Interviewer: What is the starting design, and how does it sit? I have a nanobody and its target, a bacterial DUF4926 domain-containing protein.

Target: MKLLDIVALTEDLPEQQLCKGQVGTIVEVYDFENFEVEFVDLQGKTYAVETLSANQVIHLHYQRLSRSTK

Starting nanobody: EVQLVESGGGLVQPGGSLTLSCAASGFTSIIGAMAWYRQAPGKKRELVAYILISGYIWYMKSVKGRFTISRDNAKNSVYLQMNSLRAEDTAVYYCAAQRLFEPDLYWGQGTLVTVSS

Predicted structure:
Amino acid sequence: MKLLDIVALTEDLPEQQLCKGQVGTIVEVYDFENFEVEFVDLQGKTYAVETLSANQVIHLHYQRLSRSTK
Amino acid sequence: EVQLVESGGGLVQPGGSLTLSCAASGFTSIIGAMAWYRQAPGKKRELVAYILISGYIWYMKSVKGRFTISRDNAKNSVYLQMNSLRAEDTAVYYCAAQRLFEPDLYWGQGTLVTVSS
């Protein structure tokens, strides 16, 4: 995980009123496990900023994976 | 269609100041982040600063307190005010932009900053 990576929540965070699948941007890297993530709406307006661990987010991919030949 | 054009580079003495500008055109979607990178000869390109559409700002440690990034969202432009320049700030400075929710960076051609007596 590095700055400006686009990630999604892998779990609900009910105390923060966030749910699995919400999309954010890595805005700070504190260490290998801990990051600050900014969540914005479709107009770019911030609705949450949370410190999250690596297991709470997944890096997003924007293209199909290569098909397996197996 | 997407284009980033940097300007403001030049030769300056140590302790001097320069303002870099970058104008983005051809974006049909929101630019989520705008950034400045630099690359000195023989070194890897490094992130200097970025500013998000939300107003969040980040600086690398060696420039914090000397450089100020800002953006004008109406013009899709980003600026870098560089003060107290040092010889180690000599590099080609690149503007970069990222569409909202997209990981790819779009790059300018770069502008040379030389800090020398």
């Amino acid at each position: 995980m590095k700055l400006l990576d686009i990630v999604a929540l892998t779990e609900d965070l009910p105390e923060q009123q966030l749910c699995k699948g919400q999309v954010g941007t890595i805005v700070e890297v504190y260490d290998f496990e801990n990051f600050e993530v900014e969540f914005v709406d479709l107009q770019g307006k911030t609705y949450a900023v949370e410190t999250l661990s690596a297991n709470q987010v997944i890096h997003l991919h924007y293209q199909r994976l290569s098909r397996s030949t197996k | 269609e997407v284009q980033l054009v940097e300007s403001g580079g030049g030769l300056v003495q140590p302790g001097g100041s320069l303002t870099l500008s970058c104008a983005a055109s051809g974006f049909t979607s929101i630019i989520g982040a705008m950034a400045w990178y630099r690359q000195a000869p023989g070194k890897k390109r490094e992130l200097v600063a970025y500013i998000l559409i939300s107003g969040y700002i980040w600086y690398m440690k060696s420039v914090k307190g000397r450089f100020t990034i800002s953006r004008d969202n109406a013009k899709n432009s980003v600026y870098l005010q560089m003060n107290s320049l040092r010889a180690e700030d000599t590099a080609v400075y690149y503007c970069a932009a990222q569409r909202l929710f997209e990981p790819d960076l779009y790059w300018g051609q770069g502008t040379l900053v030389t800090v020398s007596s």

Designer: All structures and binding effects here come from computation, not measurement. Numbering runs sequentially along each chain, not by an antibody scheme.

In the binder's CDR2 loop, Tyr50 lies against target Leu3 and Leu4 and hydrogen-bonds to the backbone of target Val27. Binder Trp58 and framework Leu47 also meet that Leu3, while binder Ser54 and Tyr56 hydrogen-bond to target Glu38 and Glu28, respectively. Binder Ile30 and Ile53 touch a target loop at Gln43 and Gly44. CDR3 reaches target Leu4, Tyr62 and a nonpolar patch around Val23 and Val40.

Interviewer: What happens with W58M, L100W and P103M together?

Designer: Binder Trp58 rests on target Leu3, binder Leu100 skims target Val40 through Gly44, and binder Pro103 meets target Tyr62. Predicted affinity falls, so the start remains the current lead. The variant has no reliable pose, and no single edit can be blamed.

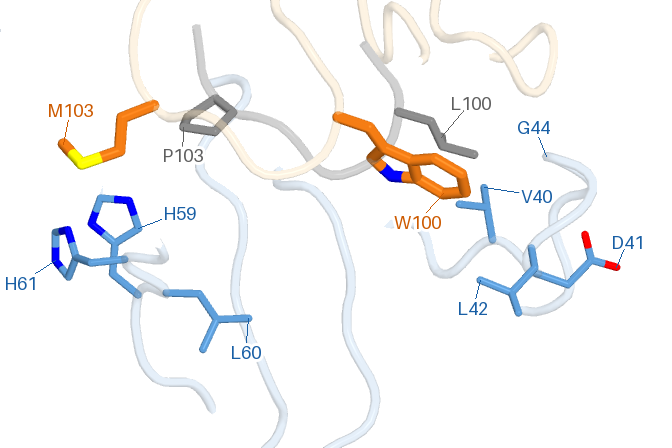
Binder edits L100W and P103M near target Val40, Leu42 and Leu60, with old side chains gray, new ones orange and target residues blue. Throughout, dashed lines are the polar contacts of just the one model drawn; the text counts only contacts that most of the models share.

Interviewer: And Y50V with Q98E?

Designer: Binder Tyr50 and Gln98 hydrogen-bond to the target backbone at Val27 and Leu4, respectively. This design is a poorer predicted binder. Its placement is uncertain, but neither valine nor charged glutamate has a side-chain hydrogen-bond donor, which may matter.

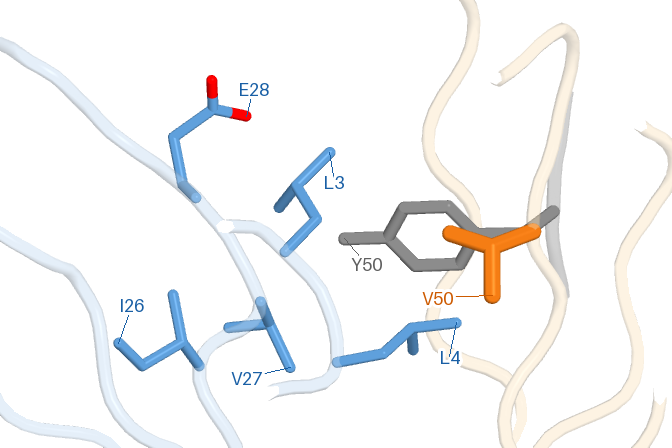
Binder edit Y50V beside target Leu3, Leu4 and Val27.

Interviewer: What about Y56I alone?

Designer: Binder Tyr56 leans on target Val27 and bonds to Glu28. Predicted affinity rises, making this the current lead. Ile56 touches target Val27 and Glu38, binder Trp58 takes over the bond to target Glu28, and binder Leu100 settles against target Gly44. The smaller side chain may let its neighbours fit more closely.

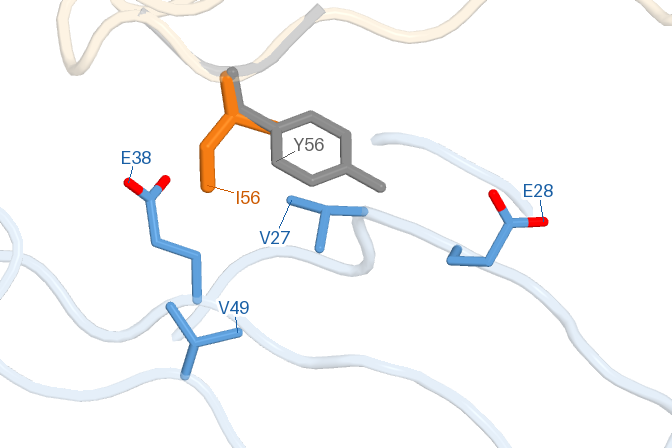
Binder edit Y56I among target Val27, Glu28 and Glu38.

Interviewer: How do F101I and D104Y fare?

Designer: Binder Phe101 covers target Val23, Val40, Asp41 and Leu42, and its backbone bonds to target Tyr62. Binder Asp104 has no lasting contact. The pair is predicted to be advantageous, and both carry forward. Ile101 keeps only target Val23, but Tyr104 meets target Tyr62, and binder Leu100 and Pro103 gain target Leu42 and Leu60, respectively. Aromatic packing may outweigh the losses, though neither edit is isolated.

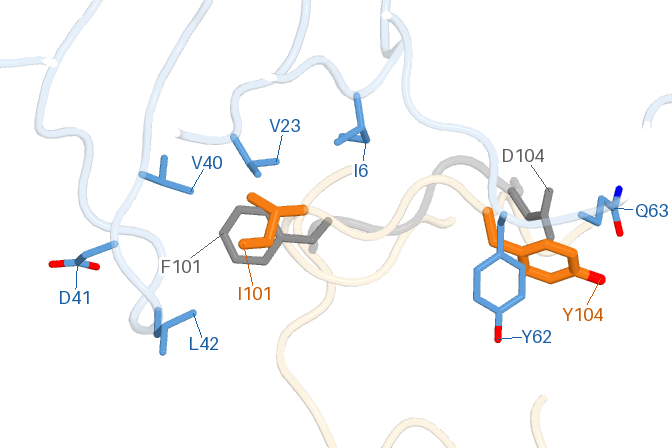
Binder edits F101I and D104Y with target Val23, Val40 and Tyr62.

Interviewer: What do S54P, W58N and E102N do?

Designer: Binder Ser54 bonds to target Glu38, binder Trp58 covers target Leu3, and binder Glu102 grazes target Ile6. Predicted affinity falls sharply. No dependable pose emerges, though removing both a hydroxyl and a large ring plausibly weakens CDR2's hold.

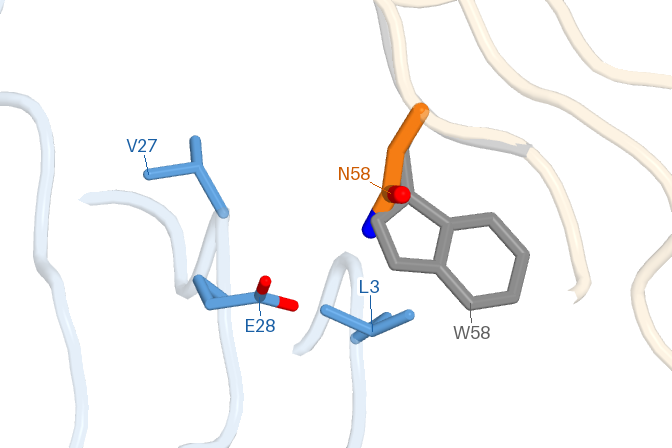
Binder edit W58N, laid onto the earlier design's pose, near target Leu3, Val27 and Glu28.

Interviewer: And Y50F, L100R and Y104H?

Designer: Binder Tyr50 bonds to target Val27, binder Leu100 touches target Val40, Leu42 and Gly44, and binder Tyr104 meets target Tyr62. The design is predicted to bind far worse. Phe50 keeps the packing but loses the bond, Arg100 bonds to the backbone of target Asp41, and His104 still meets target Tyr62. The missing hydroxyl at position 50 is a suspect, but the other edits may contribute.

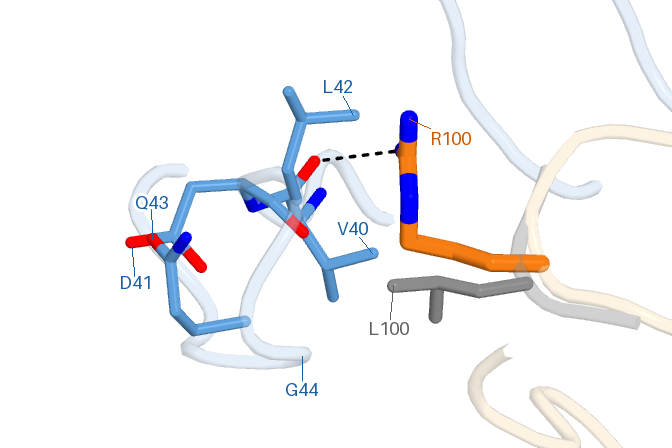
Binder edit L100R beside target Val40, Asp41 and Leu42.

Interviewer: What about Y50Q, I53H and W58L?

Designer: Binder Tyr50 and Trp58 share target Leu3, and binder Ile53 sits against target Gly44. Predicted affinity is much lower, with no trustworthy pose. Losing both rings may leave that nonpolar surface poorly covered.

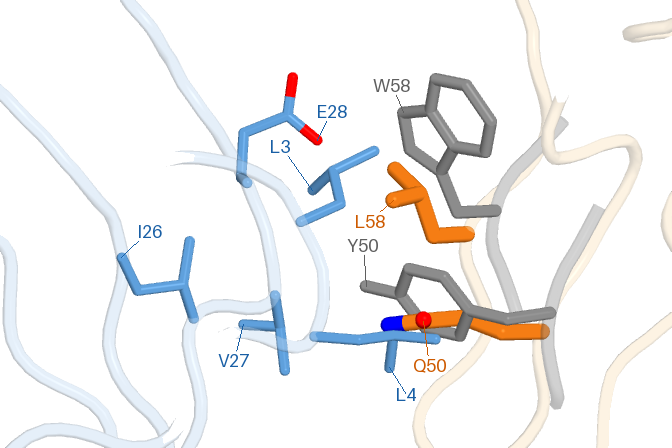
Binder edits Y50Q and W58L near target Leu3, Leu4 and Val27.

Interviewer: Suppose the edits are Y50R, L52Y and E102T.

Designer: Binder Tyr50 covers target Leu3, Leu4 and Val27. Binder Leu52 only brushes target Leu4, Val27 and Glu38, as binder Glu102 does target Ile6. The combination is predicted to be very damaging. Its geometry is unresolved, but a charged arginine probably suits those nonpolar residues poorly.

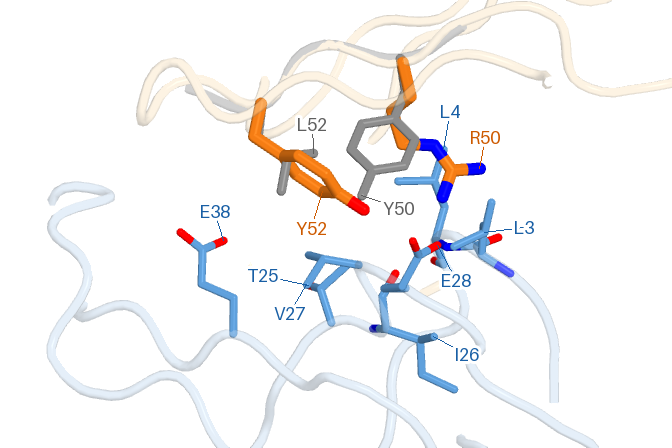
Binder edits Y50R and L52Y, laid onto the earlier design's pose, with target Leu4, Val27 and Glu38.

Interviewer: How does Y104W do by itself?

Designer: Binder Tyr104 lies against target Tyr62. Predicted affinity falls steeply, so tyrosine stays. Trp104 contacts target Gln63 instead, and binder Pro103 loses target Leu60. The larger ring apparently cannot occupy the same place and may shift the loop.

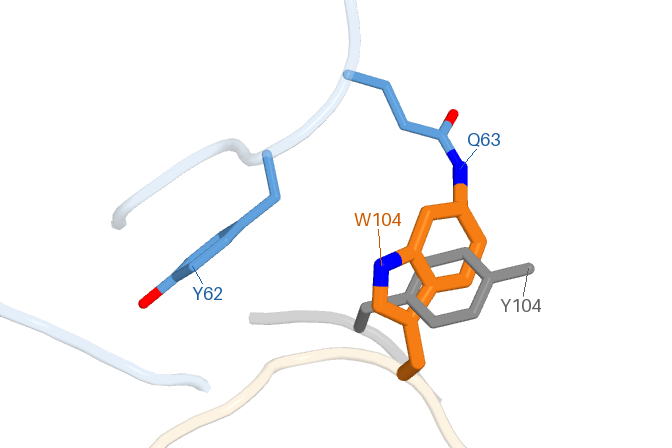
Binder edit Y104W beside target Tyr62 and Gln63.

Interviewer: And I56R, I101F and P103S?

Designer: Binder Ile56 touches target Val27 and Glu38, binder Ile101 touches target Val23, and binder Pro103 meets target Ile6 and Leu60 through Tyr62. This design is a better predicted binder and becomes the current lead. Arg56 keeps target Val27 and forms a salt bridge with Glu36. Phe101 spans target Val23, Val40 and Leu42, and Ser103 bonds to the backbone of target Leu60. Any of these could help, although binder Leu100 loses target Leu42 and Gly44.

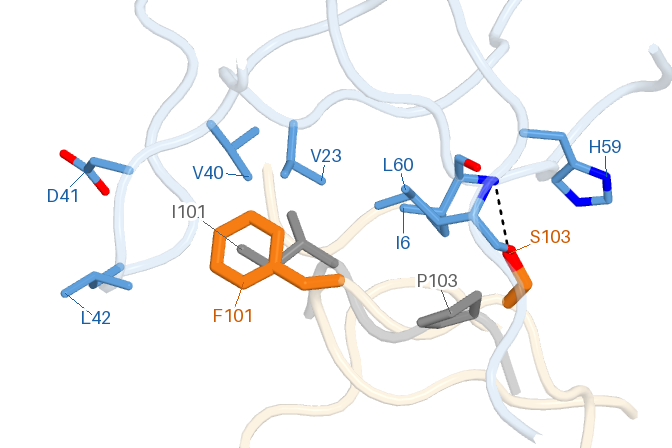
Binder edits P103S and I101F with target Ile6, Val23, Val40 and Leu60.

Interviewer: What does Q98H do?

Designer: Binder Gln98 bonds to the backbone of target Leu4 and rests on Ile6. Predicted affinity is lower. His98 keeps target Ile6 but loses the bond, perhaps because its rigid ring cannot aim a donor as glutamine does. Binder Leu100 regains target Leu42, apparently without compensating.

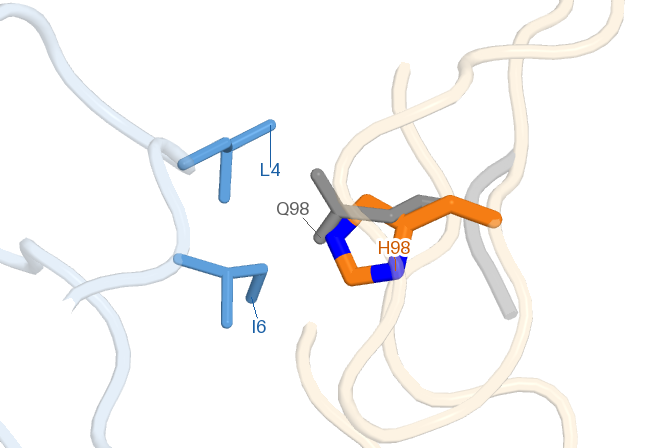
Binder edit Q98H beside target Leu4 and Ile6.

Interviewer: And Q98P?

Designer: It replaces the same glutamine at target Leu4 and Ile6, and gives a far poorer predicted binder. No pose is reliable. Proline cannot donate that hydrogen bond and may also distort the base of CDR3.

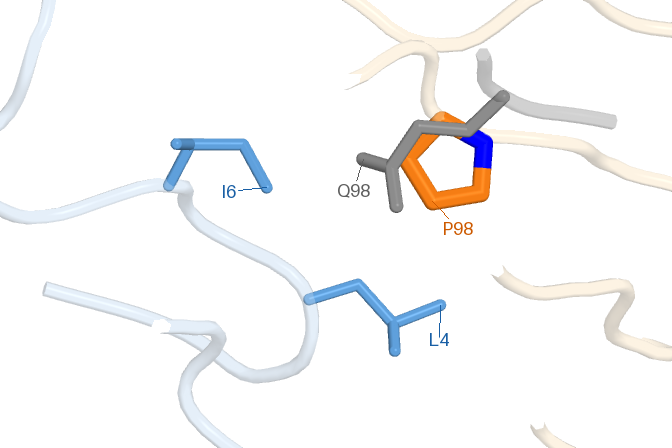
Binder edit Q98P beside target Leu4 and Ile6.

Interviewer: What comes of I30Q with F101V?

Designer: Binder Ile30 touches target Gln43, and binder Phe101 covers target Val23, Val40 and Leu42. The design is predicted to bind worse. Both new side chains make only glancing contact, and binder Ser103 switches its bond from target Leu60 to His59. Lost nonpolar packing is a likely cause.

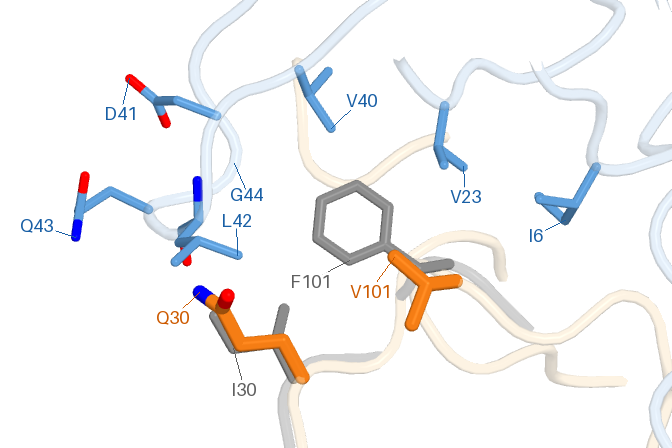
Binder edits F101V and I30Q near target Val23, Leu42 and Gln43.

Interviewer: How about S103I alone?

Designer: Binder Ser103 touches target Ile6 and Tyr62 and bonds to the Leu60 backbone. Predicted affinity is far lower. Ile103 touches target Ile6 and Leu60 through Tyr62, but that bond disappears, as does the one from binder Gln98 to target Leu4. Proline makes similar contacts in earlier leads, so isoleucine's branched bulk may be displacing the loop.

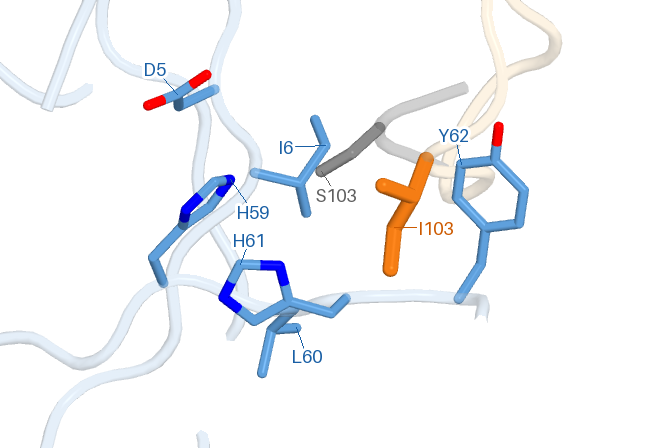
Binder edit S103I among target Ile6, Leu60 and Tyr62.

Interviewer: What happens with A35V, Y50F and L52H?

Designer: Binder Ala35 and Leu52 lightly brush target Leu4, while binder Tyr50 bonds to target Val27. Predicted affinity falls a long way. Val35 now presses on target Leu4, and His52 bonds to target Glu38 and touches Val40, but Phe50 loses the backbone bond and binder Gln98 loses target Ile6. Both designs containing Y50F fare badly, which implicates the hydroxyl without isolating it.

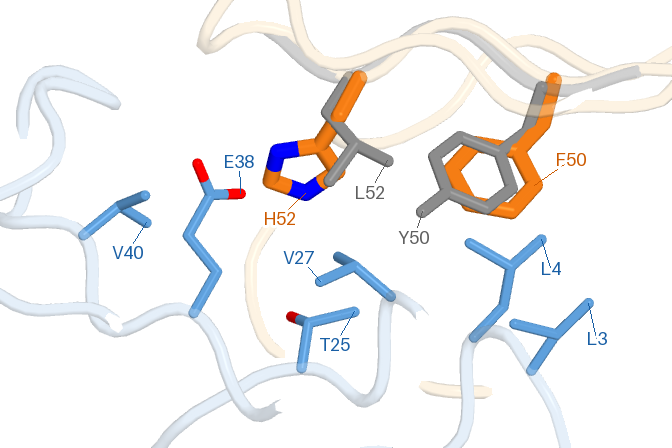
Binder edits Y50F and L52H with target Leu4, Val27 and Glu38.

Interviewer: And R56L, S103F and Y104W?

Designer: Binder Arg56, Ser103 and Tyr104 engage target Glu36, Leu60 and Tyr62, respectively. The set is predicted to be highly damaging. There is no credible pose, but leucine cannot form the salt bridge, and the larger rings may crowd CDR3.

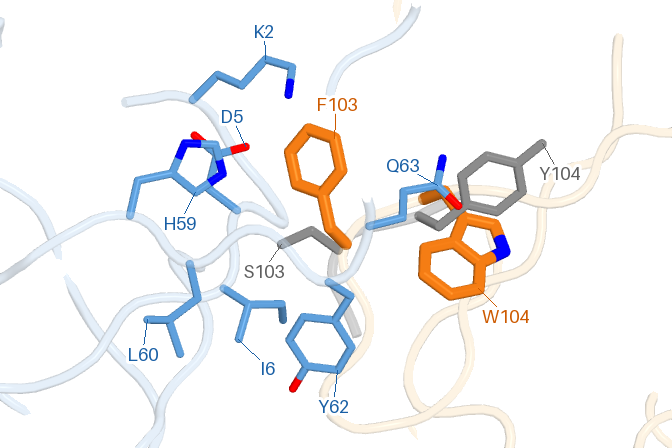
Binder edits S103F and Y104W near target Ile6, Leu60 and Tyr62.

Interviewer: What about Y50G with S103Y?

Designer: Binder Tyr50 and Ser103 bond to the target backbone at Val27 and Leu60. This design is predicted to bind much worse, and its placement is unclear. Glycine probably leaves a gap, while tyrosine may overfill serine's space.

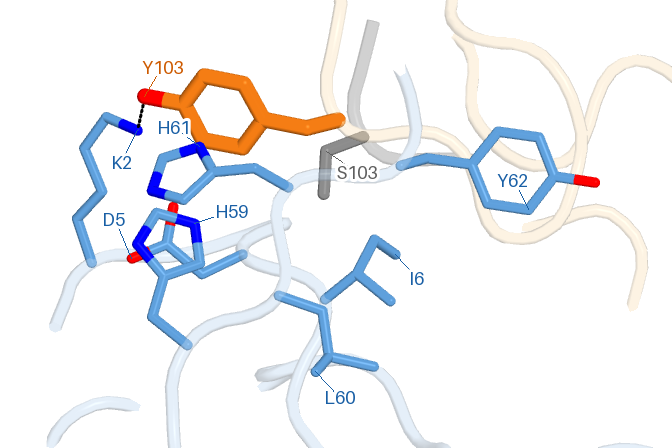
Binder edit S103Y among target Ile6, His59, Leu60 and Tyr62.

Interviewer: How do F101G, S103P and Y104D fare?

Designer: Binder Phe101 covers the target's Val23 patch, binder Ser103 bonds to target Leu60, and binder Tyr104 meets target Tyr62. Predicted affinity is lower, so the current lead stands. Gly101 and Asp104 hardly reach the target, and Pro103 makes contact without the bond. Losing both rings may explain the decline.

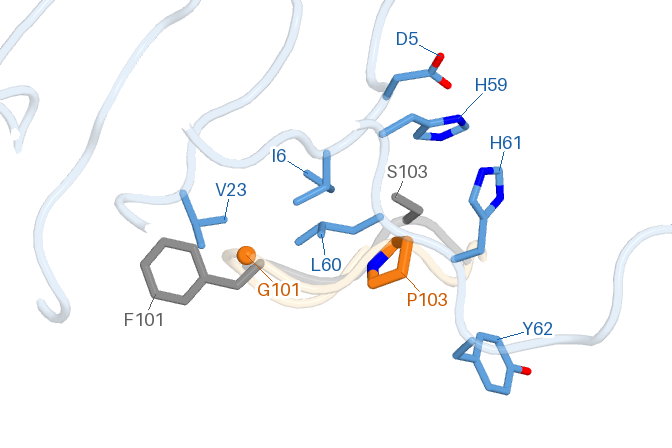
Binder edits S103P and F101G with target Ile6, Val23 and Leu60.

Interviewer: Which design is best overall?

Designer: The one carrying Y56R, P103S and D104Y relative to the start. Its predicted affinity is far higher than the start's, with moderate confidence in the modelled interface.

Its sequence: EVQLVESGGGLVQPGGSLTLSCAASGFTSIIGAMAWYRQAPGKKRELVAYILISGRIWYMKSVKGRFTISRDNAKNSVYLQMNSLRAEDTAVYYCAAQRLFESYLYWGQGTLVTVSS

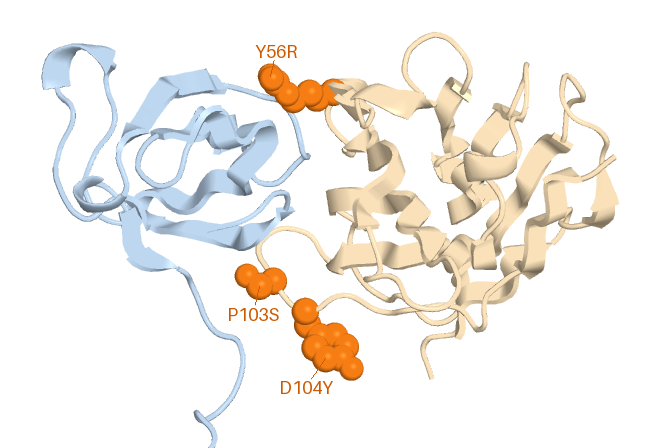
The whole final complex, with the target pale blue, the binder pale orange and side chains that differ from the start as orange spheres.

Interviewer: So what does this target want from a binder?

Designer: The predictions favor hydrogen bonds to the target's backbone, surrounded by nonpolar packing. Binder Tyr50, Gln98 and Ser103 supply those bonds to target Val27, Leu4 and Leu60, respectively. Single edits support glutamine at 98 and a small side chain at 103, while the case for Tyr50 rests on combined edits.

They also favor binder aromatics: Tyr104 against target Tyr62 and, less certainly, Trp58 on target Leu3 and Phe101 over target Val23, Val40 and Leu42. Binder position 56 borders target Val27 and several glutamates. Isoleucine is preferred to tyrosine there, and the best design's arginine offers both packing and a complementary charge.

The predictions argue against removing the binder's Tyr50 hydroxyl, and against histidine or proline at 98, bulky residues at 103 and tryptophan at 104. In these designs, extra packing does not appear to repay a lost side-chain bond to the target's backbone.